User: The target is thioredoxin from Alteromonadaceae: METELKGILSNGHEYPEQVVMLWFTASWCGPCKQLAPIINLLEQAHKDSLRIIKVDADEEHGLAQMLGVRAVPTLILMDRTKRLDTHVGLSNYGELNKWVSYHLN

The starting binder is a nanobody: QLQLVESGGGLVQAGGSLRLSCTASGSTFSMGWFRQGPGKEREFVAVIIWSDGRTYYVDSVKGRFTISRDNAKNTLYLQMNSLKSEDTAVYYCAALASVLAGDLYWGKGTRVTVSS

A model of the two together, with the target as the first chain:
């Protein structure tokens, strides 16, 4: 069975110069639920330069581990083949927007 | 397709050491080790991110196992020290070739048996 992430990442060539955010989450994770509306705001604020891919850490357990993800929520910013930065845990929109904006410029 | 070839498994006395190797046929984003003990599910052991050398370990092996790499040879190592009977497992090399592709590749495994 192909993982949902594999299909999504294979199709990511549609936006070759966009930064990709991998958003590791799980259904049992309370802080992940609190982060969801903030992610929606980030997506709207950066819709032309940032693509956000939600990753279920339980369904993609092996992939999460191979990316060094040990907790949810975790956000990884990627530039095609290169990890730009990682943010672990819940944060507010202002802090996350500054973080994302730094890597998009 | 990325190919992974493991070696270095064997029988060892508790308290002893082994070094596992895994050679990849091409470039990877990360490489790591998983293991599957008798009657258990495959579990994460350690990973190294190829570009910057960051490493992560499962808690049960911290301080005893060291993951490392040789960039020139595309070869991953796992130095296993102070081995315990609970470390008995088939050890699998794993690789993430590209984050964009999302594909995980697996070796066929190398058996480690720790006797008391």
């Amino acid at each position: 069975m192909e993982t949902e992430l594999k299909g999504i990442l294979s199709n990511g060539h549609e936006y070759p110069e966009q930064v990709v955010m991998l958003w590791f989450t799980a259904s049992w994770c309370g802080p992940c639920k609190q982060l969801a509306p903030i992610i929606n705001l980030l997506e709207q604020a950066h819709k032309d330069s940032l693509r956000i891919i939600k990753v279920d850490a339980d369904e993609e357990h092996g992939l999460a581990q191979m990316l060094g993800v040990r907790a949810v929520p975790t956000l990884i910013l990627m530039d095609r083949t290169k990890r730009l930065d990682t943010h672990v845990g819940l944060s507010n929109y202002g802090e996350l927007n500054k973080w994302v904006s730094y890597h998009l410029n | 397709q990325l190919q992974l070839v493991e070696s270095g498994g064997g029988l060892v006395q508790a308290g002893g050491s082994l070094r596992l190797s895994c050679t990849a046929s091409g470039s990877t984003f990360s490489m790591g080790w998983f293991r599957q003990g008798p009657g258990k599910e495959r579990e994460f052991v350690a990973v190294i991110i190829w570009s910057d050398g960051r490493t992560y370990y499962v808690d049960s092996v911290k301080g005893r196992f060291t993951i490392s790499r040789d960039n020139a040879k595309n070869t991953l190592y796992l130095q296993m020290n102070s081995l315990k009977s609970e470390d008995t497992a088939v050890y699998y090399c794993a690789a993430l070739a590209s984050v964009l592709a999302g594909d995980l590749y697996w070796g066929k495994g190398t058996r480690v048996t720790v006797s008391s």

Where do they meet?

Advisor: Mainly at a target helix. Numbering each chain sequentially, without an antibody scheme, binder S30, F34, V47, A94 and L104 surround the helix's M66, while binder F29 and V99 reach the target's strand residues R83 and M78, respectively. The structures and binding changes are all computational predictions, not measurements. Each design builds on the reference, the best one so far.

User: What do F29S and L104F do?

Advisor: F29 lies against target L67 and R83, and L104 against G62 and M66. The modelled interaction gets weaker, with no reliable placement of the binder. Lost aromatic packing at 29 or crowding at 104 could be responsible.

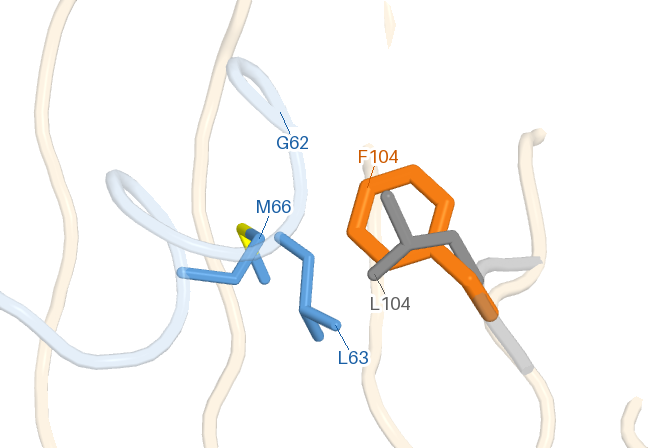
L104F overlaid on the reference pose, with the old side chain gray, the new one orange, and target G62, L63 and M66 blue. These views use one predicted model apiece and draw its polar contacts as dashes; the text counts only contacts that most of the models share.

User: And I49L with G102Y?

Advisor: I49 grazes target M66, L67 and R83, and G102 grazes L63. The pair is predicted to weaken binding. The new contacts are uncertain, though tyrosine may be too bulky for glycine's place in CDR3, the third binding loop.

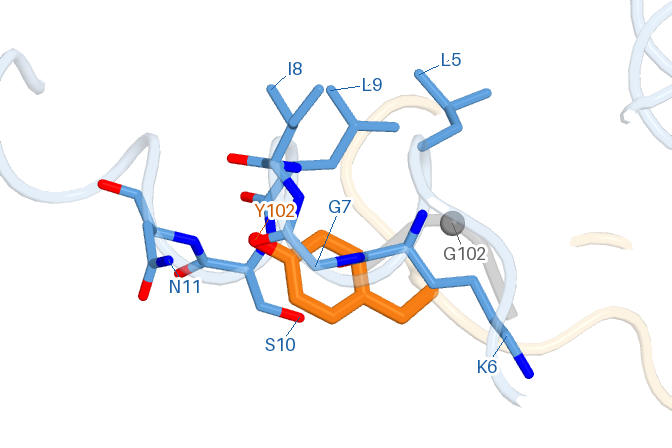
G102Y overlaid on the reference pose, beside target L5 through N11.

User: What about A95L?

Advisor: A95 has only marginal contact with target M66. The predicted effect is negative. No dependable pose emerges, but leucine might disturb the base of CDR3.

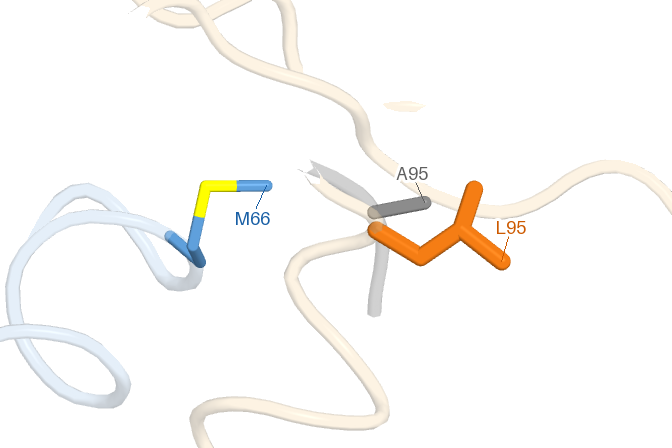
A95L overlaid on the reference pose, near target M66.

User: Suppose A95V comes with S30V?

Advisor: While A95 skims target M66, S30 rests against it and hydrogen-bonds to its backbone. This design is less likely to bind, by the model. Its geometry is unresolved. Valine lacks serine's hydroxyl and may forfeit that bond, although either substitution could matter.

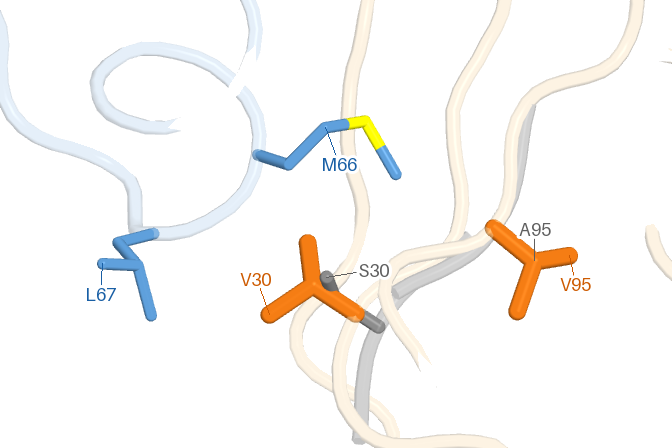
S30V and A95V overlaid on the reference pose, with target M66 and L67.

User: How does A94Y fare?

Advisor: A94 sits directly against target M66. Tyrosine here is expected to reduce affinity. The model cannot settle on a pose, perhaps because the ring takes space the methionine needs.

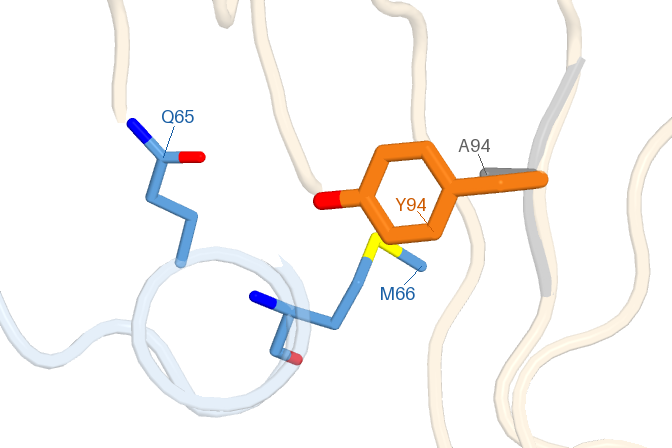
A94Y overlaid on the reference pose, with target Q65 and M66.

User: What of F29Q with R54S?

Advisor: F29 touches target L67 and R83, and R54 holds its positive charge near that same arginine. The modelled interaction weakens, leaving no trustworthy contacts. Losing the ring may outweigh any relief of repulsion.

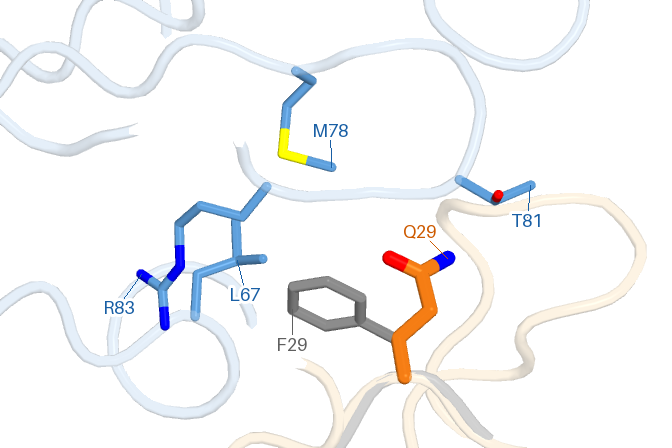
F29Q overlaid on the reference pose, among target L67, M78, T81 and R83.

User: And R54W with G102Y?

Advisor: R54 is near the like-charged target R83, and G102 just reaches L63. The predicted effect is negative, and the pose is uncertain. Both designs containing G102Y fall behind, which casts suspicion on it without isolating it.

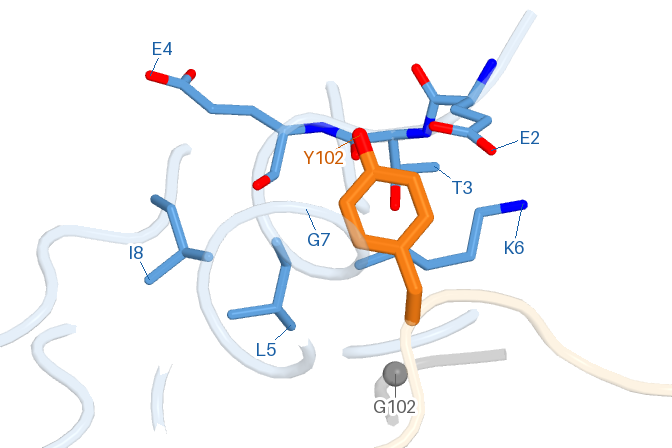
G102Y overlaid on the reference pose, beside target E2 through I8.

User: What does F29R do alone?

Advisor: It replaces the ring lying on target L67 and R83. Binding is predicted to weaken. No clear arrangement results, but arginine plausibly sacrifices hydrophobic packing and repels R83.

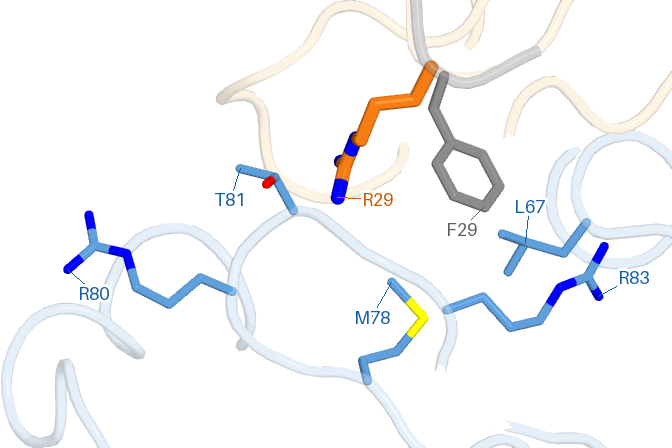
F29R overlaid on the reference pose, near target L67, M78, R80 and R83.

User: How about Y56S?

Advisor: Y56 leans on target G68 and the loop residue R70. With serine, the model finds binding less likely. The new contacts are unclear; serine may be too small to cover this patch.

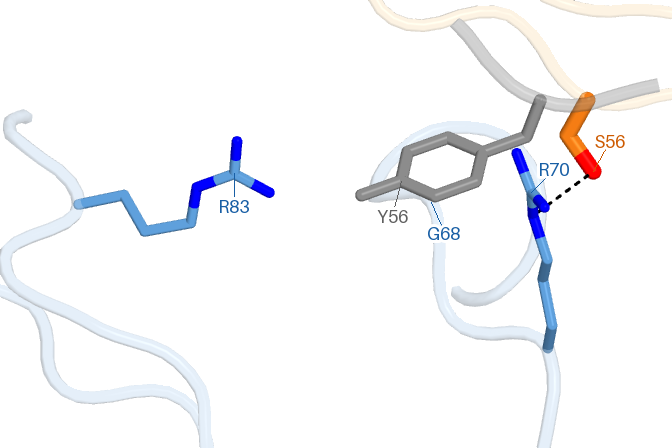
Y56S with target G68, R70 and R83.

User: And I49Y with A101S?

Advisor: I49 brushes target M66, L67 and R83, and A101 brushes K6 and L9. Affinity is expected to fall. Without a credible pose, tyrosine crowding the helix is only a guess.

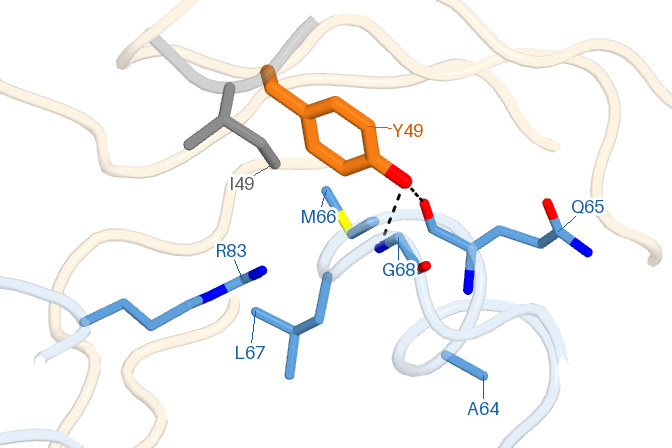
I49Y beside target A64 through G68 and R83.

User: What happens with V47I?

Advisor: V47 helps enclose target M66. The modelled interaction gets weaker, and the binder has no well-defined position. Possibly even one extra carbon is too much here.

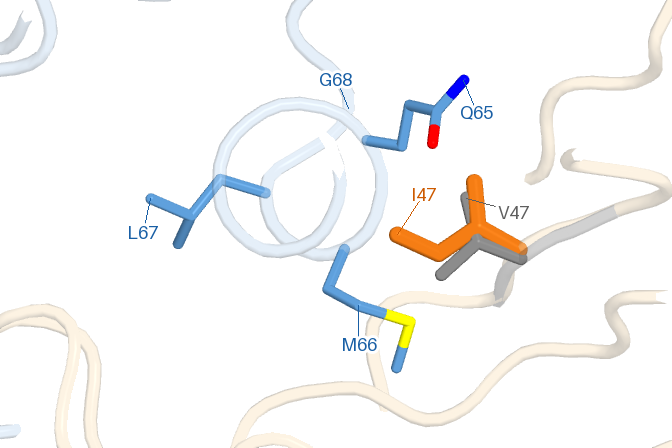
V47I overlaid on the reference pose, beside target Q65 through G68.

User: What about Y56T with G102N?

Advisor: Y56 contacts target G68 and R70, while G102 hardly meets L63. The pair is predicted to strengthen binding and becomes the reference. The pose shifts: T56 keeps both contacts, N102 meets target L9, and binder I49 settles onto L67. Branched threonine may preserve packing that serine cannot, and asparagine may add contact without tyrosine's bulk, but neither can be credited separately.

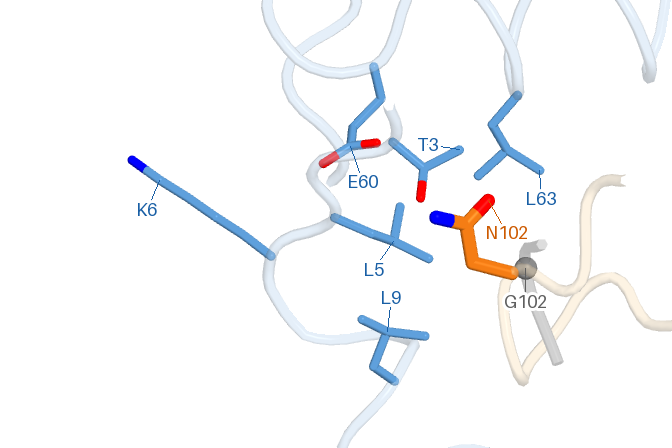
G102N with target T3, L5, K6, L9, E60 and L63.

User: From there, what do L100I and N102W do?

Advisor: L100 now rests on target G12 and the strand residue V20, and N102 on L9. The predicted effect is strongly negative, with no reliable pose. Tryptophan may be oversized, or isoleucine's branching may fit poorly.

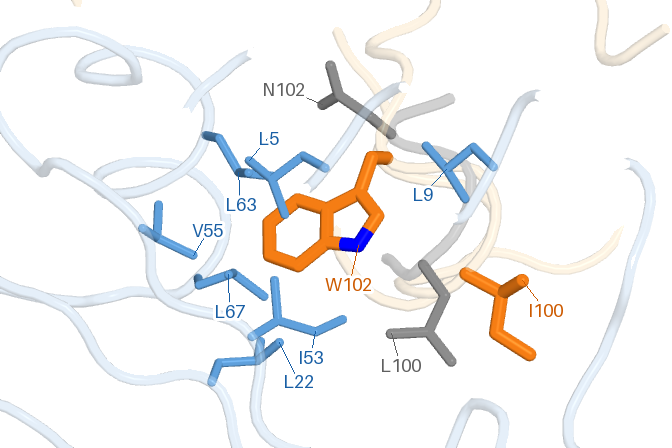
N102W and L100I near target L5, L9, L22, I53 and L63.

User: And S98D with L100G?

Advisor: S98 has no lasting target contact, whereas L100 touches G12 and V20. The modelled interaction gets much weaker, and its geometry is unclear. Glycine removes a hydrophobic side chain and may loosen the loop, though the added charge could also contribute.

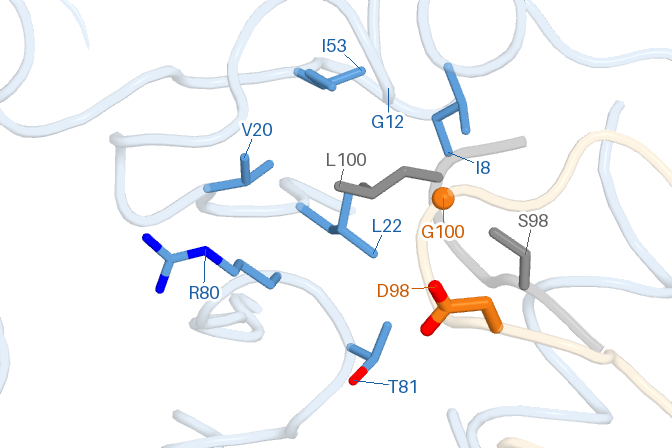
L100G and S98D overlaid on the reference pose, near target G12, V20, I53 and R80.

User: How does S30V with L100I fare?

Advisor: S30 still hydrogen-bonds to the backbone of target M66, and L100 covers G12 and V20. This design is far less likely to bind, by the model, which cannot place it securely. Each substitution has now appeared in two losing pairs, suggesting that the hydroxyl and leucine's shape matter, but neither appears alone.

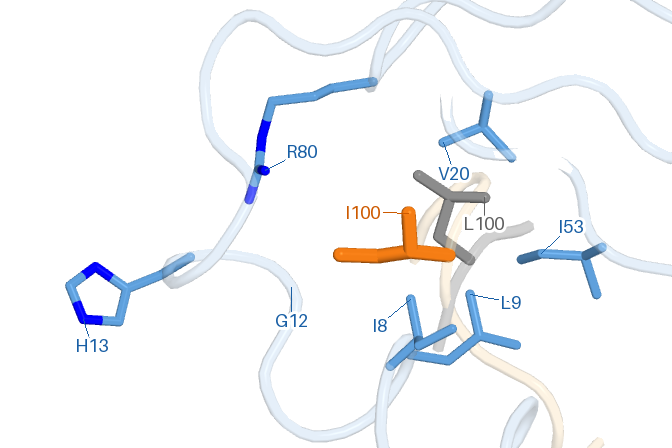
L100I near target I8, L9, G12, V20 and I53.

User: What about F29Q by itself?

Advisor: In this reference F29 lies among target L67, M78, T81, K82 and R83. Glutamine is expected to reduce affinity sharply. Its contacts are unresolved, but a polar amide probably replaces the ring poorly against hydrophobic side chains and the carbon stems of lysine and arginine.

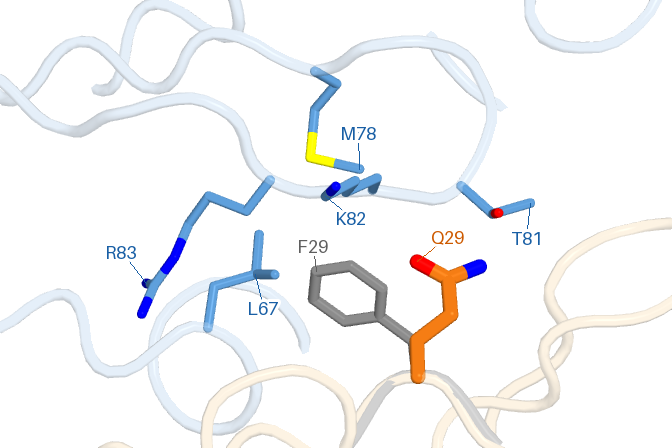
F29Q overlaid on the reference pose, among target L67, M78, T81, K82 and R83.

User: And L96V with A101G?

Advisor: L96 presses on target L63, M66 and L67, and A101 lightly touches L9. The modelled interaction gets stronger, so both substitutions carry forward. V96 keeps those helix contacts, while G101 has no steady partner. As the pose shifts, binder S27 gains target K82, and F29 and I49 gain L84. Binder F29 leaves L67, F34 leaves Q65, and R54 moves away from R83's like charge. Smaller residues may let the binder reseat toward the target strand, though their individual roles are unknown.

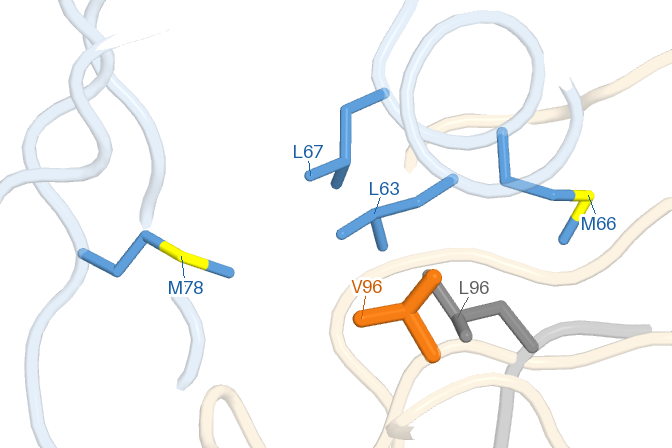
L96V with target L63, M66, L67 and M78.

User: What does T28L do?

Advisor: T28 only skims target K82. Leucine is predicted to weaken binding greatly. The binder adopts a different pose, in which L28 has no consistent target contact. So small a lost contact does not explain the result.

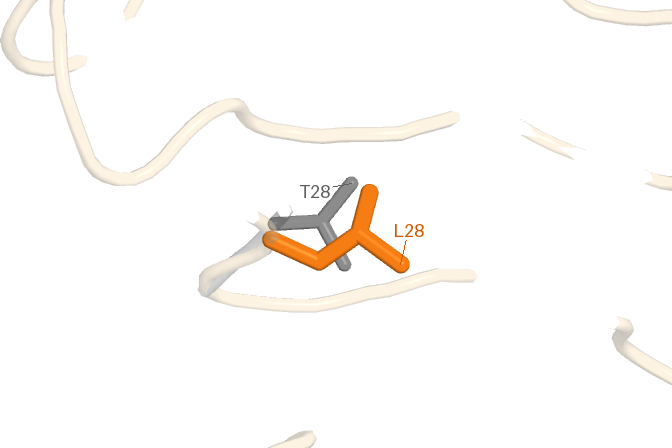
T28L with the old binder overlaid on the new pose and no target residue near enough to draw.

User: And R54K?

Advisor: R54 now makes glancing contact with target L84 and T86. The predicted effect is positive, and this becomes the reference. K54 has no steady target contact, and binder S30 loses its packing against M66 while keeping the hydrogen bond. These contacts do not account for the gain.

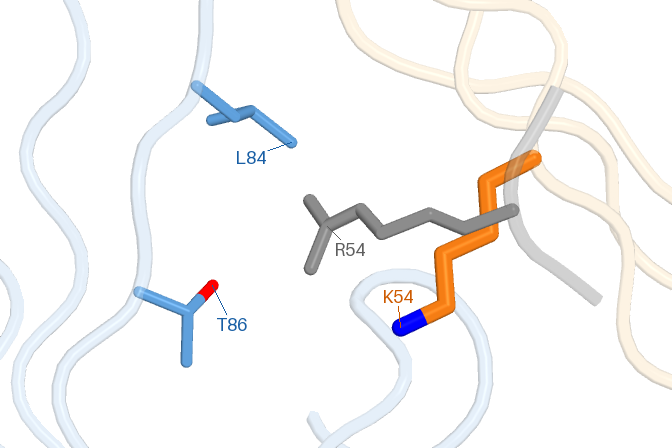
R54K with target L84 and T86.

User: Which design comes out best overall?

Advisor: The one carrying R54K, Y56T, L96V, A101G and G102N: QLQLVESGGGLVQAGGSLRLSCTASGSTFSMGWFRQGPGKEREFVAVIIWSDGKTTYVDSVKGRFTISRDNAKNTLYLQMNSLKSEDTAVYYCAAVASVLGNDLYWGKGTRVTVSS

By the model, it is far more likely to bind than the starting nanobody, although confidence in its interface is moderate.

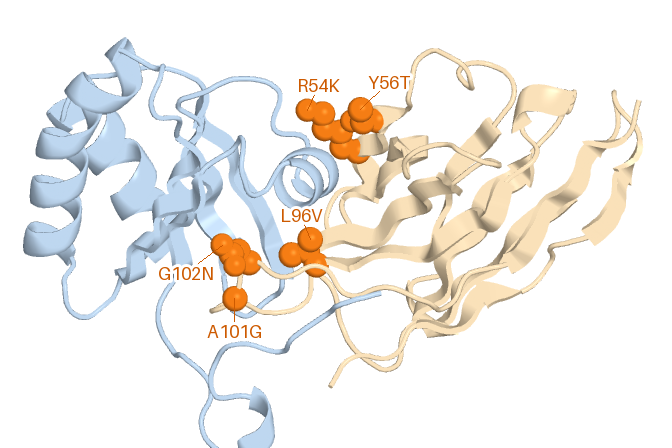
The whole final complex, with the target pale blue, the binder pale orange, and side chains that differ from the start as orange spheres.

User: What does this target want from a binder?

Advisor: The predictions favor a close hydrophobic enclosure for target M66, formed by binder F34, V47, a small A94, V96 and L104, with S30 hydrogen-bonding to the target backbone. Along the same helix, binder F44 meets Q65 and N102 meets L63.

On the strands, they favor an aromatic F29 against target M78, K82 and L84, and an aliphatic I49 bridging L84 and the helix's L67. Binder S51, V99 and L100 extend the contact to target R83, V20 and R51, respectively. Threonine at 56 and glycine at 101 are favored as members of pairs, and lysine over arginine at 54 for no evident reason.

They argue against polar or charged replacements for F29, larger side chains at 47, 94 and 95, leucine at 28 and serine at 56. More tentatively, since the evidence comes from paired substitutions, they also disfavor aromatics at 102 and replacing S30, I49 or L100.